The target was a RidA family protein, with the sequence: MTTRENISIPNVAEPADPRVGSQCIRKGDLLFISGQIAMDDGELVGPNDPLEQCRQCLRHIETYVSRAGGTLDDVVSLDIFLTDIRYRPAAGQARAEFFNEPGPSATVVGGVDLAFEGLLVEISARAVLS

The starting binder was a nanobody (VHH), numbered sequentially along its chain: EVQLLESGGGEVQPGGSLRLSCAASGFNVRYASTSWYRQAPGKQREWVSTIIFNGSTKYAESVKGRFTISRDNAKNTLYLQMSSLRAEDTAVYYCAKPRKFSYFGFGYGSDDAYWGQGTLVTVKP

The two are predicted to dock like this:
């Protein structure tokens, strides 16, 4: 049996209460990454720029997978939450920039509220490490 | 390069007021979380107040109702307006840019930050 292992990265905060959640959990070969937002090193990246916010979310995901010993090729699934569905082309462009063929499966949903005004994009991920 | 420069400290009578300033460079205060901390002699540094990128503010219970954090985005400057000052408010006050943002709450109590040099506030007995 494998225990759950928390994985952290320097530029993204862990939850204040670890019982509420974790940014990234590994169990065995499975990696679960909580929804990432475009806050990096304490600063909003890409203000009013959904493409740059998508890129920042994917950079966080890449860093988590790398800390777990994998690569973006191990990412099998994304859930993408947009405050406006019109940002869907930006999400598509960011994915094309980051992933080799075939890219991960994805669900893209618009019209959602995110936790703080100014956030346009949130992306969660799952990976299977080898 | 991130830099933070505090000013406005000095001596004040109990019940008095001071306004601290923190001039920032190397980042945009409008899009970052920034905080005030203080350290009294012989004590650990303690969190005082935070303003996050969207303008929301939070305060330590010991200063709530007496201190107001604010910023001037055009001047890239953070402020702490202190009123009803007490002897226990005597400390070196630091401006900080935390390197982490907590999605589940405001970031506070973090030593992983960019720090200023501090400005001394003395409240006379």
């Amino acid at each position: 049996m494998t225990t759950r292992e928390n994985i952290s990265i320097p530029n993204v905060a862990e939850p204040a209460d670890p019982r509420v959640g974790s940014q990234c959990i590994r169990k065995g070969d499975l990696l679960f990454i909580s929804g990432q937002i475009a806050m990096d090193d304490g600063e909003l990246v890409g203000p009013n720029d959904p493409l740059e916010q998508c890129r920042q979310c994917l950079r966080h995901i890449e860093t988590y997978v790398s800390r777990a010993g994998g690569t973006l090729d191990d990412v099998v699934s994304l859930d993408i939450f947009l405050t406006d569905i019109r940002y869907r082309p930006a999400a598509g462009q960011a994915r094309a920039e980051f992933f080799n063929e075939p890219g991960p499966s994805a669900t893209v949903v618009g019209g959602v509220d995110l936790a703080f005004e100014g956030l346009l994009v949130e992306i969660s991920a799952r990976a299977v490490l080898s | 390069e991130v830099q933070l420069l505090e000013s406005g400290g000095g001596e004040v009578q109990p019940g008095g007021s001071l306004r601290l300033s923190c001039a920032a460079s190397g980042f945009n205060v409008r899009y970052a979380s920034t905080s005030w901390y203080r350290q009294a002699p012989g004590k650990q540094r303690e969190w005082v107040s935070t303003i996050i990128f969207n303008g929301s503010t939070k305060y330590a219970e010991s200063v709530k109702g007496r201190f107001t954090i604010s910023r001037d985005n055009a001047k890239n400057t953070l402020y702490l307006q202190m009123s009803s000052l007490r002897a226990e408010d005597t400390a070196v006050y630091y401006c900080a840019k935390p390197r982490k943002f907590s999605y589940f709450g405001f970031g506070y109590g973090s030593d992983d930050a960019y720090w200023g040099q501090g400005t001394l506030v003395t409240v006379k007995p």

All structures and binding effects described here were computed rather than measured, and only experiments could confirm them.

The first design carried R99K in the binder's CDR3, and the predicted effect was negative. Neither it nor the starting design could be placed reliably on the target, so no contact explained why lysine served less well than arginine despite having the same charge.

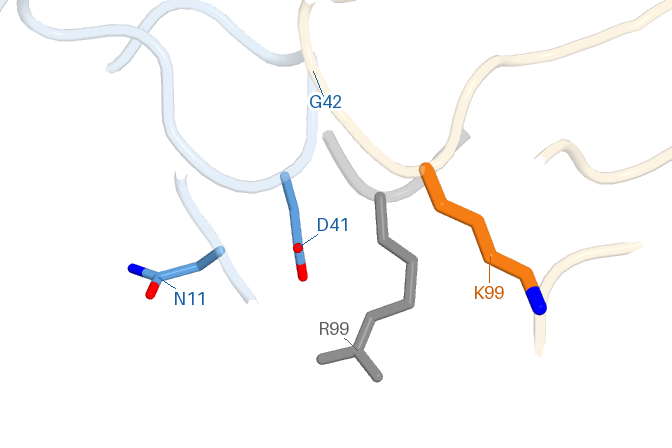
R99K is shown with target Asn11, Asp41 and Gly42, with the old side chain in gray, the new in orange and target residues in blue. The close-ups each come from a single predicted structure, whose polar contacts are dashed; the description keeps to bonds found in a majority of the models.

With Y31D in CDR1, predicted binding was reduced. A short acidic side chain replaced an aromatic one, but the binding mode remained uncertain and the cause could not be traced.

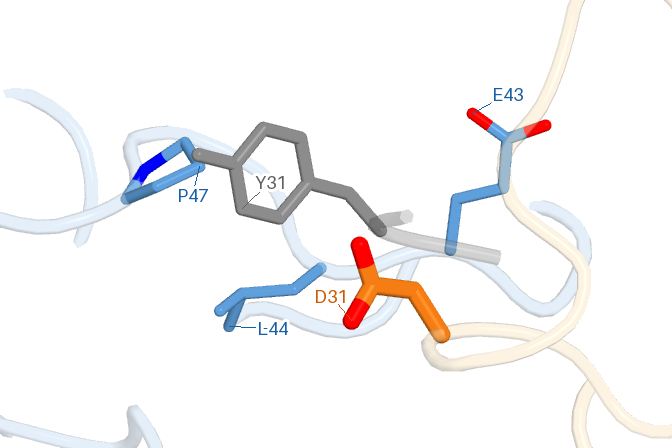
Y31D is shown with target Glu43, Leu44 and Pro47.

A design combining N28T in CDR1 with R99K, Y103I and F104Y in CDR3 scored below the incumbent, which was still the starting design. It gave no dependable contacts. R99K had been unfavorable alone, but the share of the other edits was unknown.

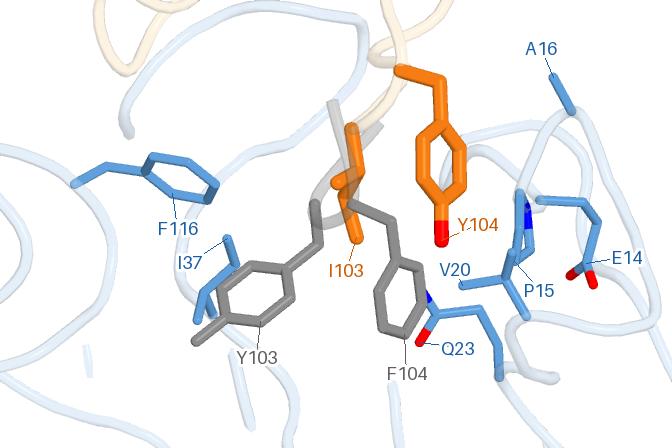
Y103I and F104Y are shown with target residues including Pro15, Gln23, Ile37 and Phe116.

F104D in CDR3 left predicted binding essentially unchanged and was not retained. With both complexes poorly defined, this exchange of a hydrophobic ring for a carboxylate said little about the position's preferences.

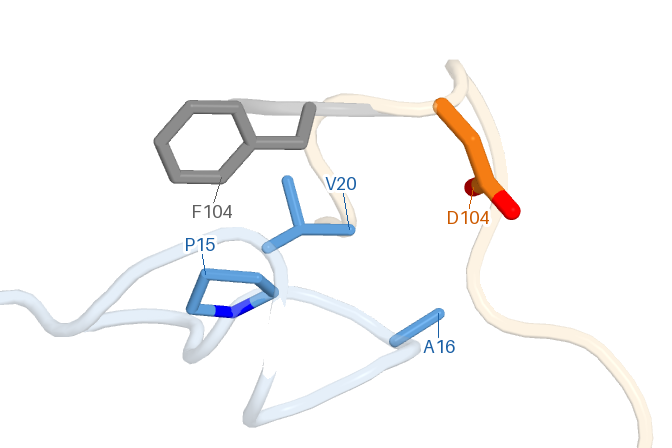
F104D is shown with target Pro15, Ala16 and Val20.

Together, F27P, Y31N and S33T in CDR1 and R99Y in CDR3 had a negative predicted effect. CDR1 lost aromatic rings and CDR3 a positive charge, but no reliable structure showed which change mattered.

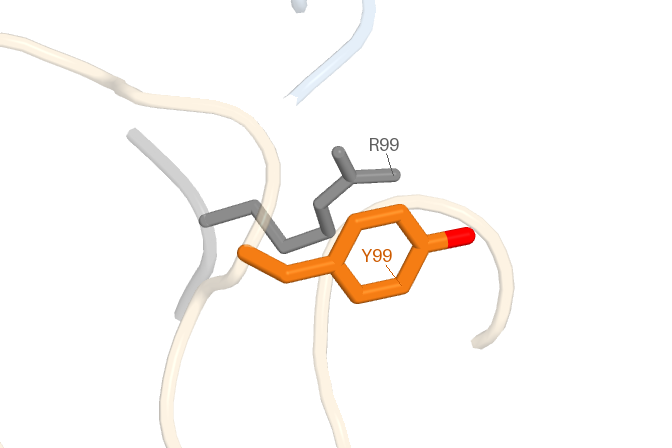
R99Y is shown with the old binder superimposed on the new pose.

The Y31I design was expected to be a weaker binder than the incumbent. A branched hydrophobic residue thus fell short of tyrosine at this CDR1 position, as aspartate had, again without interpretable contacts.

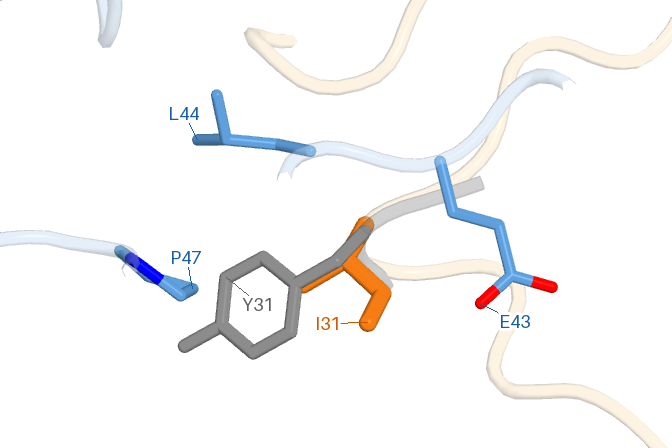
Y31I is shown with target Glu43, Leu44 and Pro47.

S102M in CDR3 reduced predicted binding. Methionine added bulk and removed a hydroxyl, although the binder's placement was too uncertain to implicate either.

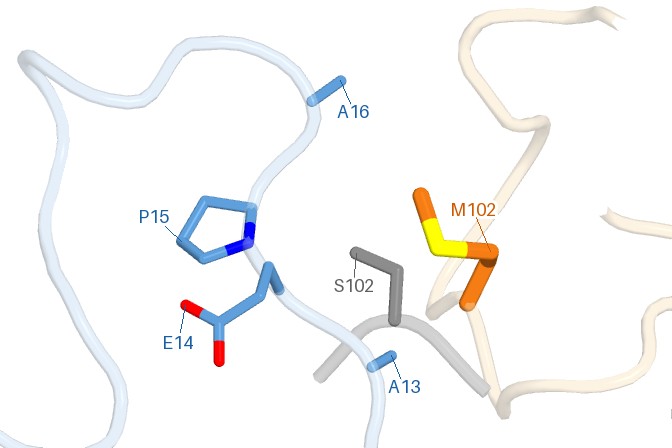
S102M is shown with target Ala13, Glu14, Pro15 and Ala16.

With S33V in CDR1, predicted binding was greatly improved, and this design became the incumbent. The binder now adopted a defined position, with the backbone of its Val33 hydrogen-bonded to that of target Gly42. Because that bond did not involve the side chain, the benefit was probably indirect: valine, being β-branched and nonpolar, may have favored an extended backbone and firmer local packing.

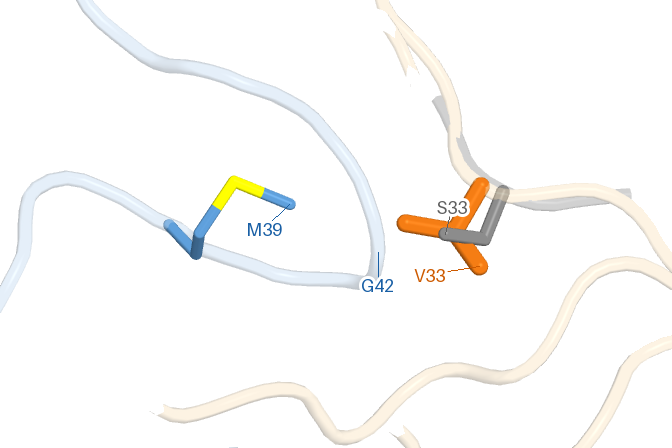
S33V is shown with target Met39 and Gly42.

On this new background, F104Y scored about level with the incumbent and was not kept. Binder Phe104 lay against target Pro15, Val20, Gly21, Ser22 and Gln23. Tyrosine preserved that packing and added a hydrogen bond to the Ser22 backbone, which perhaps only repaid the cost of removing water from the new hydroxyl.

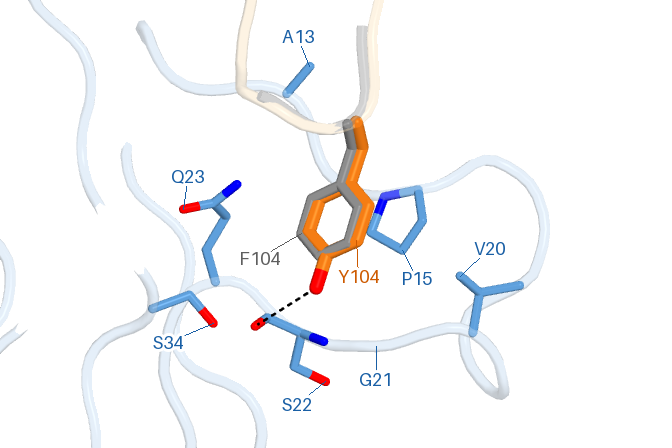
F104Y is shown with target residues including Pro15, Val20, Gly21, Ser22 and Gln23.

After K97R in CDR3, the modelled interface deteriorated sharply. Binder Lys97 had formed salt bridges with target Asp41 and Glu43, hydrogen-bonded to the Asp41 backbone and rested against Glu43. With arginine, the binder could no longer be positioned with confidence. Since the charge was conserved, the broader guanidinium group may have been a poor fit for this acidic loop.

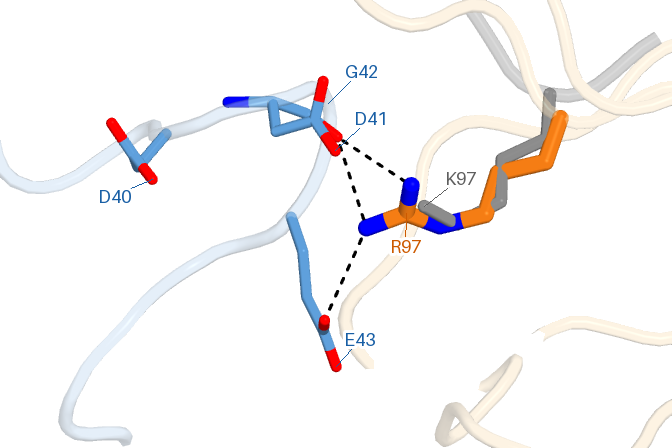
K97R is shown with target Asp40, Asp41, Gly42 and Glu43.

The combination of Y31V in CDR1 with P98H, Y103L and G105N in CDR3 had a positive predicted effect, and all four edits were carried forward. Binder Val31 kept the backbone hydrogen bond with target Leu44 but lay against Glu43, whereas tyrosine had reached Pro47. Binder His98, like the proline before it, only grazed target Asp41 and Gly42.

Binder Leu103 retained contact with target Ile37 and exchanged Ser34 and Gly35 for Phe116, a suitably nonpolar partner. Binder Gly105 had scarcely met target Ala13 and Phe116, whereas asparagine packed against Ala13 and hydrogen-bonded to the Glu14 backbone. Elsewhere, binder Phe106 gained contact with target Phe116, and binder Tyr114 lost its packing against target Asp41. Fuller coverage of Phe116 and the new hydrogen bond plausibly helped, but no edit could be credited individually.

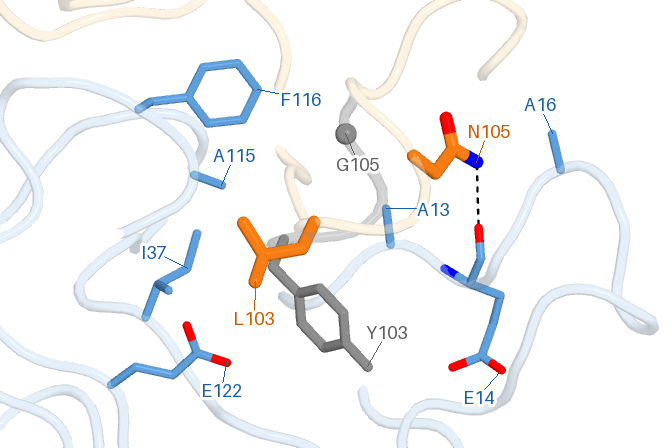
Y103L and G105N are shown with target residues including Ala13, Glu14, Ile37 and Phe116.

A design with F27R, F53V, K100H and F101M, spanning all three CDRs, scored far below the incumbent and lacked a well-defined binding mode. Binder Phe53 had contacted target Met39, Leu44, Phe116 and Leu119, while binder Phe101 had covered Ile37, Met39 and Phe116. Binder Lys100 had run along target Pro10 to Ala13, and binder Phe27 had only brushed Glu43. Removing both rings from the hydrophobic patch was a likely cause, although the other edits may have contributed.

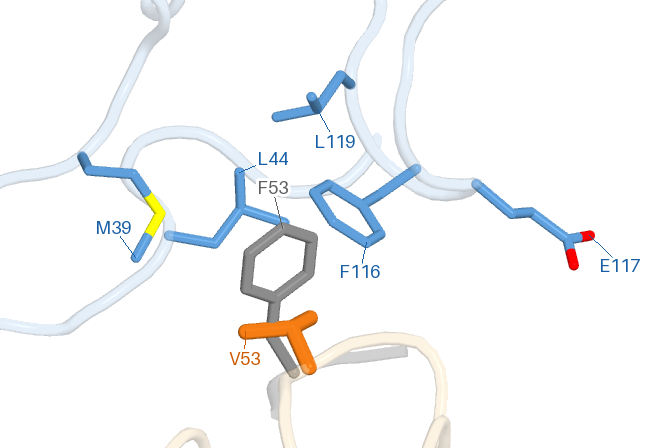
F53V is shown with target Met39, Leu44, Phe116, Glu117 and Leu119, with the variant superimposed on the earlier design's pose.

Predicted binding was greatly reduced by V31S, R99M, F101V and S102R together, and no trustworthy complex remained. In the incumbent, binder Arg99 made a salt bridge with target Asp41 and a backbone hydrogen bond with Gly42, while binder Ser102 hydrogen-bonded to target Gln23 and the Ala13 backbone. The edits removed that charge, put a bulky residue in place of the serine, and shrank the packing side chains at binder positions 31 and 101. Any of these could have disrupted the interface.

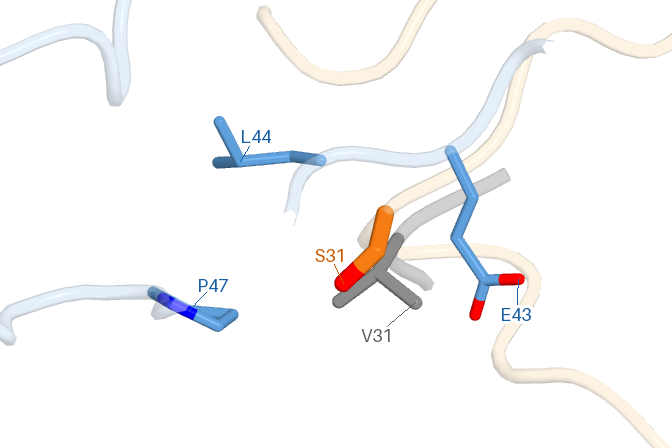
V31S is shown with target Glu43, Leu44 and Pro47.

For F106Y in CDR3, the predicted effect was roughly neutral, and the incumbent stood. Either ring packed against target Phe116, suggesting that the hydroxyl added little. Binder Asn54 lost its hydrogen bond to the target Glu117 backbone, and binder Lys100 its contact with target Val12, at no evident net cost.

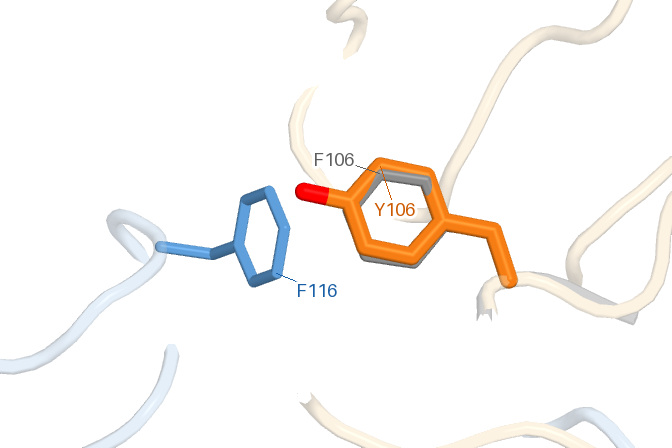
F106Y is shown with target Phe116.

V33A gave a design expected to be a weaker binder. The backbone hydrogen bond with target Gly42 survived, and binder Phe53 gained contact with target Gly118, but binder Lys100 and Asn105 no longer packed against target Asn11 and Ala13, respectively. Valine had now outperformed both alanine and serine, suggesting that its branched bulk helped position the neighboring loops.

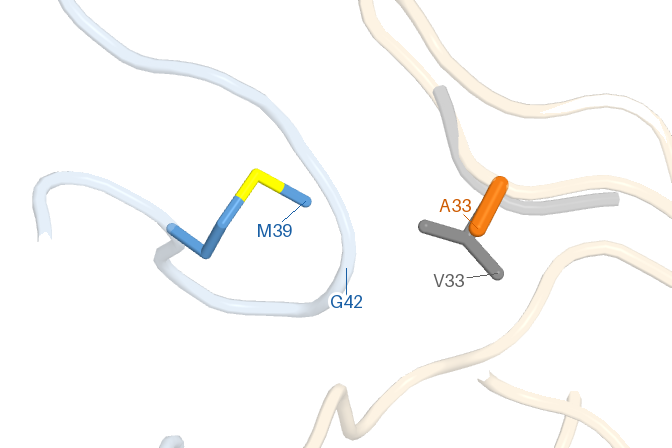
V33A is shown with target Met39 and Gly42.

With F106W, the modelled interface improved, and the design became the incumbent. Tryptophan still lay against target Phe116, and binder Phe101 gained a backbone-to-backbone hydrogen bond with target Ala13. The bond from binder Asn54 to target Glu117 was lost, as it had been with tyrosine. The larger indole may have seated CDR3 more favorably than either smaller ring.

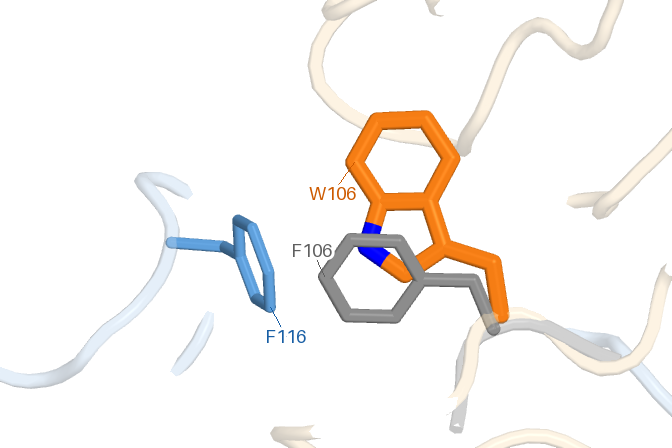
F106W is shown with target Phe116.

A32S in CDR1 left predicted binding about unchanged and was not adopted. Alanine and serine both made only marginal contact with target Gly42 and Glu43, so the hydroxyl apparently had little to engage.

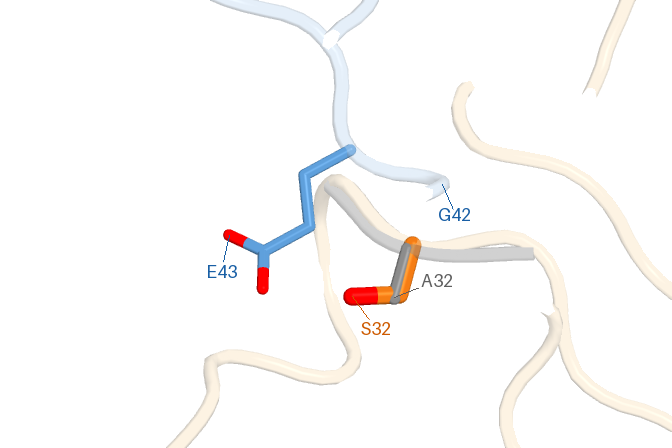
A32S is shown with target Gly42 and Glu43.

When V33A, I52V, F53S and K97S were combined, the predicted effect was strongly negative, and the binder's placement became uncertain. In CDR2, binder Ile52 had touched target Phe116, and Phe53 had covered the surrounding hydrophobic patch. Serine could replace neither that ring nor the charge with which binder Lys97 engaged target Asp41 and Glu43. V33A alone had been less damaging, so the other edits probably added to the loss.

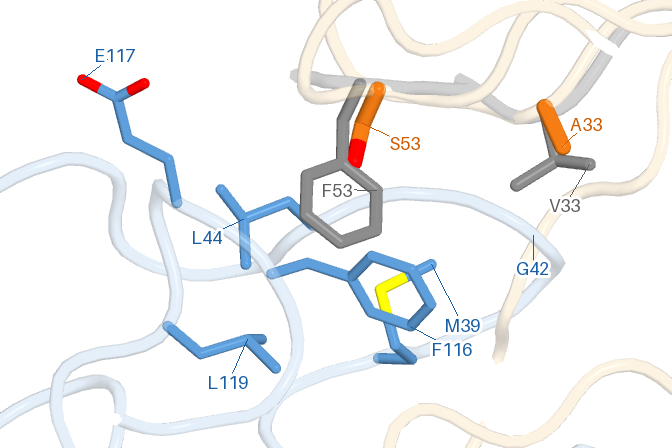
F53S and V33A are shown with target residues including Met39, Gly42, Leu44 and Phe116, with the variant superimposed on the earlier design's pose.

The best design overall carried Y31V, S33V, P98H, Y103L, G105N and F106W. It was expected to be a much stronger binder than the start, and its interface was modelled with moderate confidence. Its sequence was: EVQLLESGGGEVQPGGSLRLSCAASGFNVRVAVTSWYRQAPGKQREWVSTIIFNGSTKYAESVKGRFTISRDNAKNTLYLQMSSLRAEDTAVYYCAKHRKFSLFNWGYGSDDAYWGQGTLVTVKP

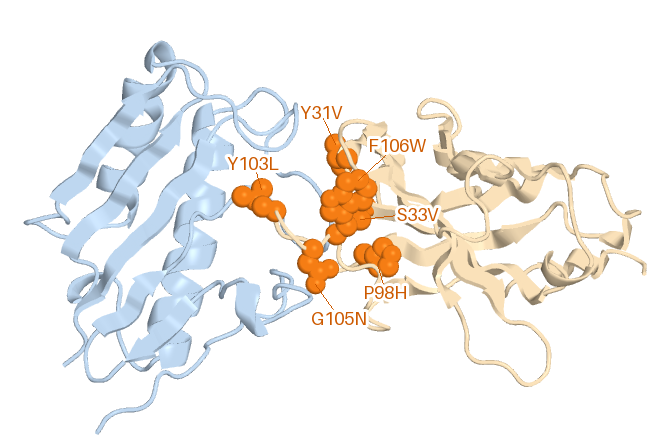
The whole final complex is shown with the target in pale blue, the binder in pale orange and the side chains that differ from the start as orange spheres.

Overall, the predictions favored a binder that engaged three parts of this target. At the acidic loop around target Asp41 and Glu43, they favored binder Lys97 and Arg99 for salt bridges, with backbone hydrogen bonds from positions 31, 33 and 99 to target Leu44 or Gly42. Valine was preferred at binder position 33. At the hydrophobic patch of target Ile37, Met39, Leu44, Phe116 and Leu119, they favored aromatic and aliphatic side chains: binder Ile52, Phe53, Phe101, Leu103 and Trp106. Along target Pro10 to Glu14, the favored design used binder Lys100 for packing and the small polar Ser102 and Asn105 for hydrogen bonds to the target backbone.

Support was most direct for binder Val33, Lys97 and Trp106, each tested singly in a defined complex. The predictions disfavored interchanging lysine and arginine at binder positions 97 and 99, shrinking position 33, enlarging position 102, and combinations that removed the rings at 53 or 101. Extra hydroxyls at 32, 104 and 106 brought no clear predicted gain.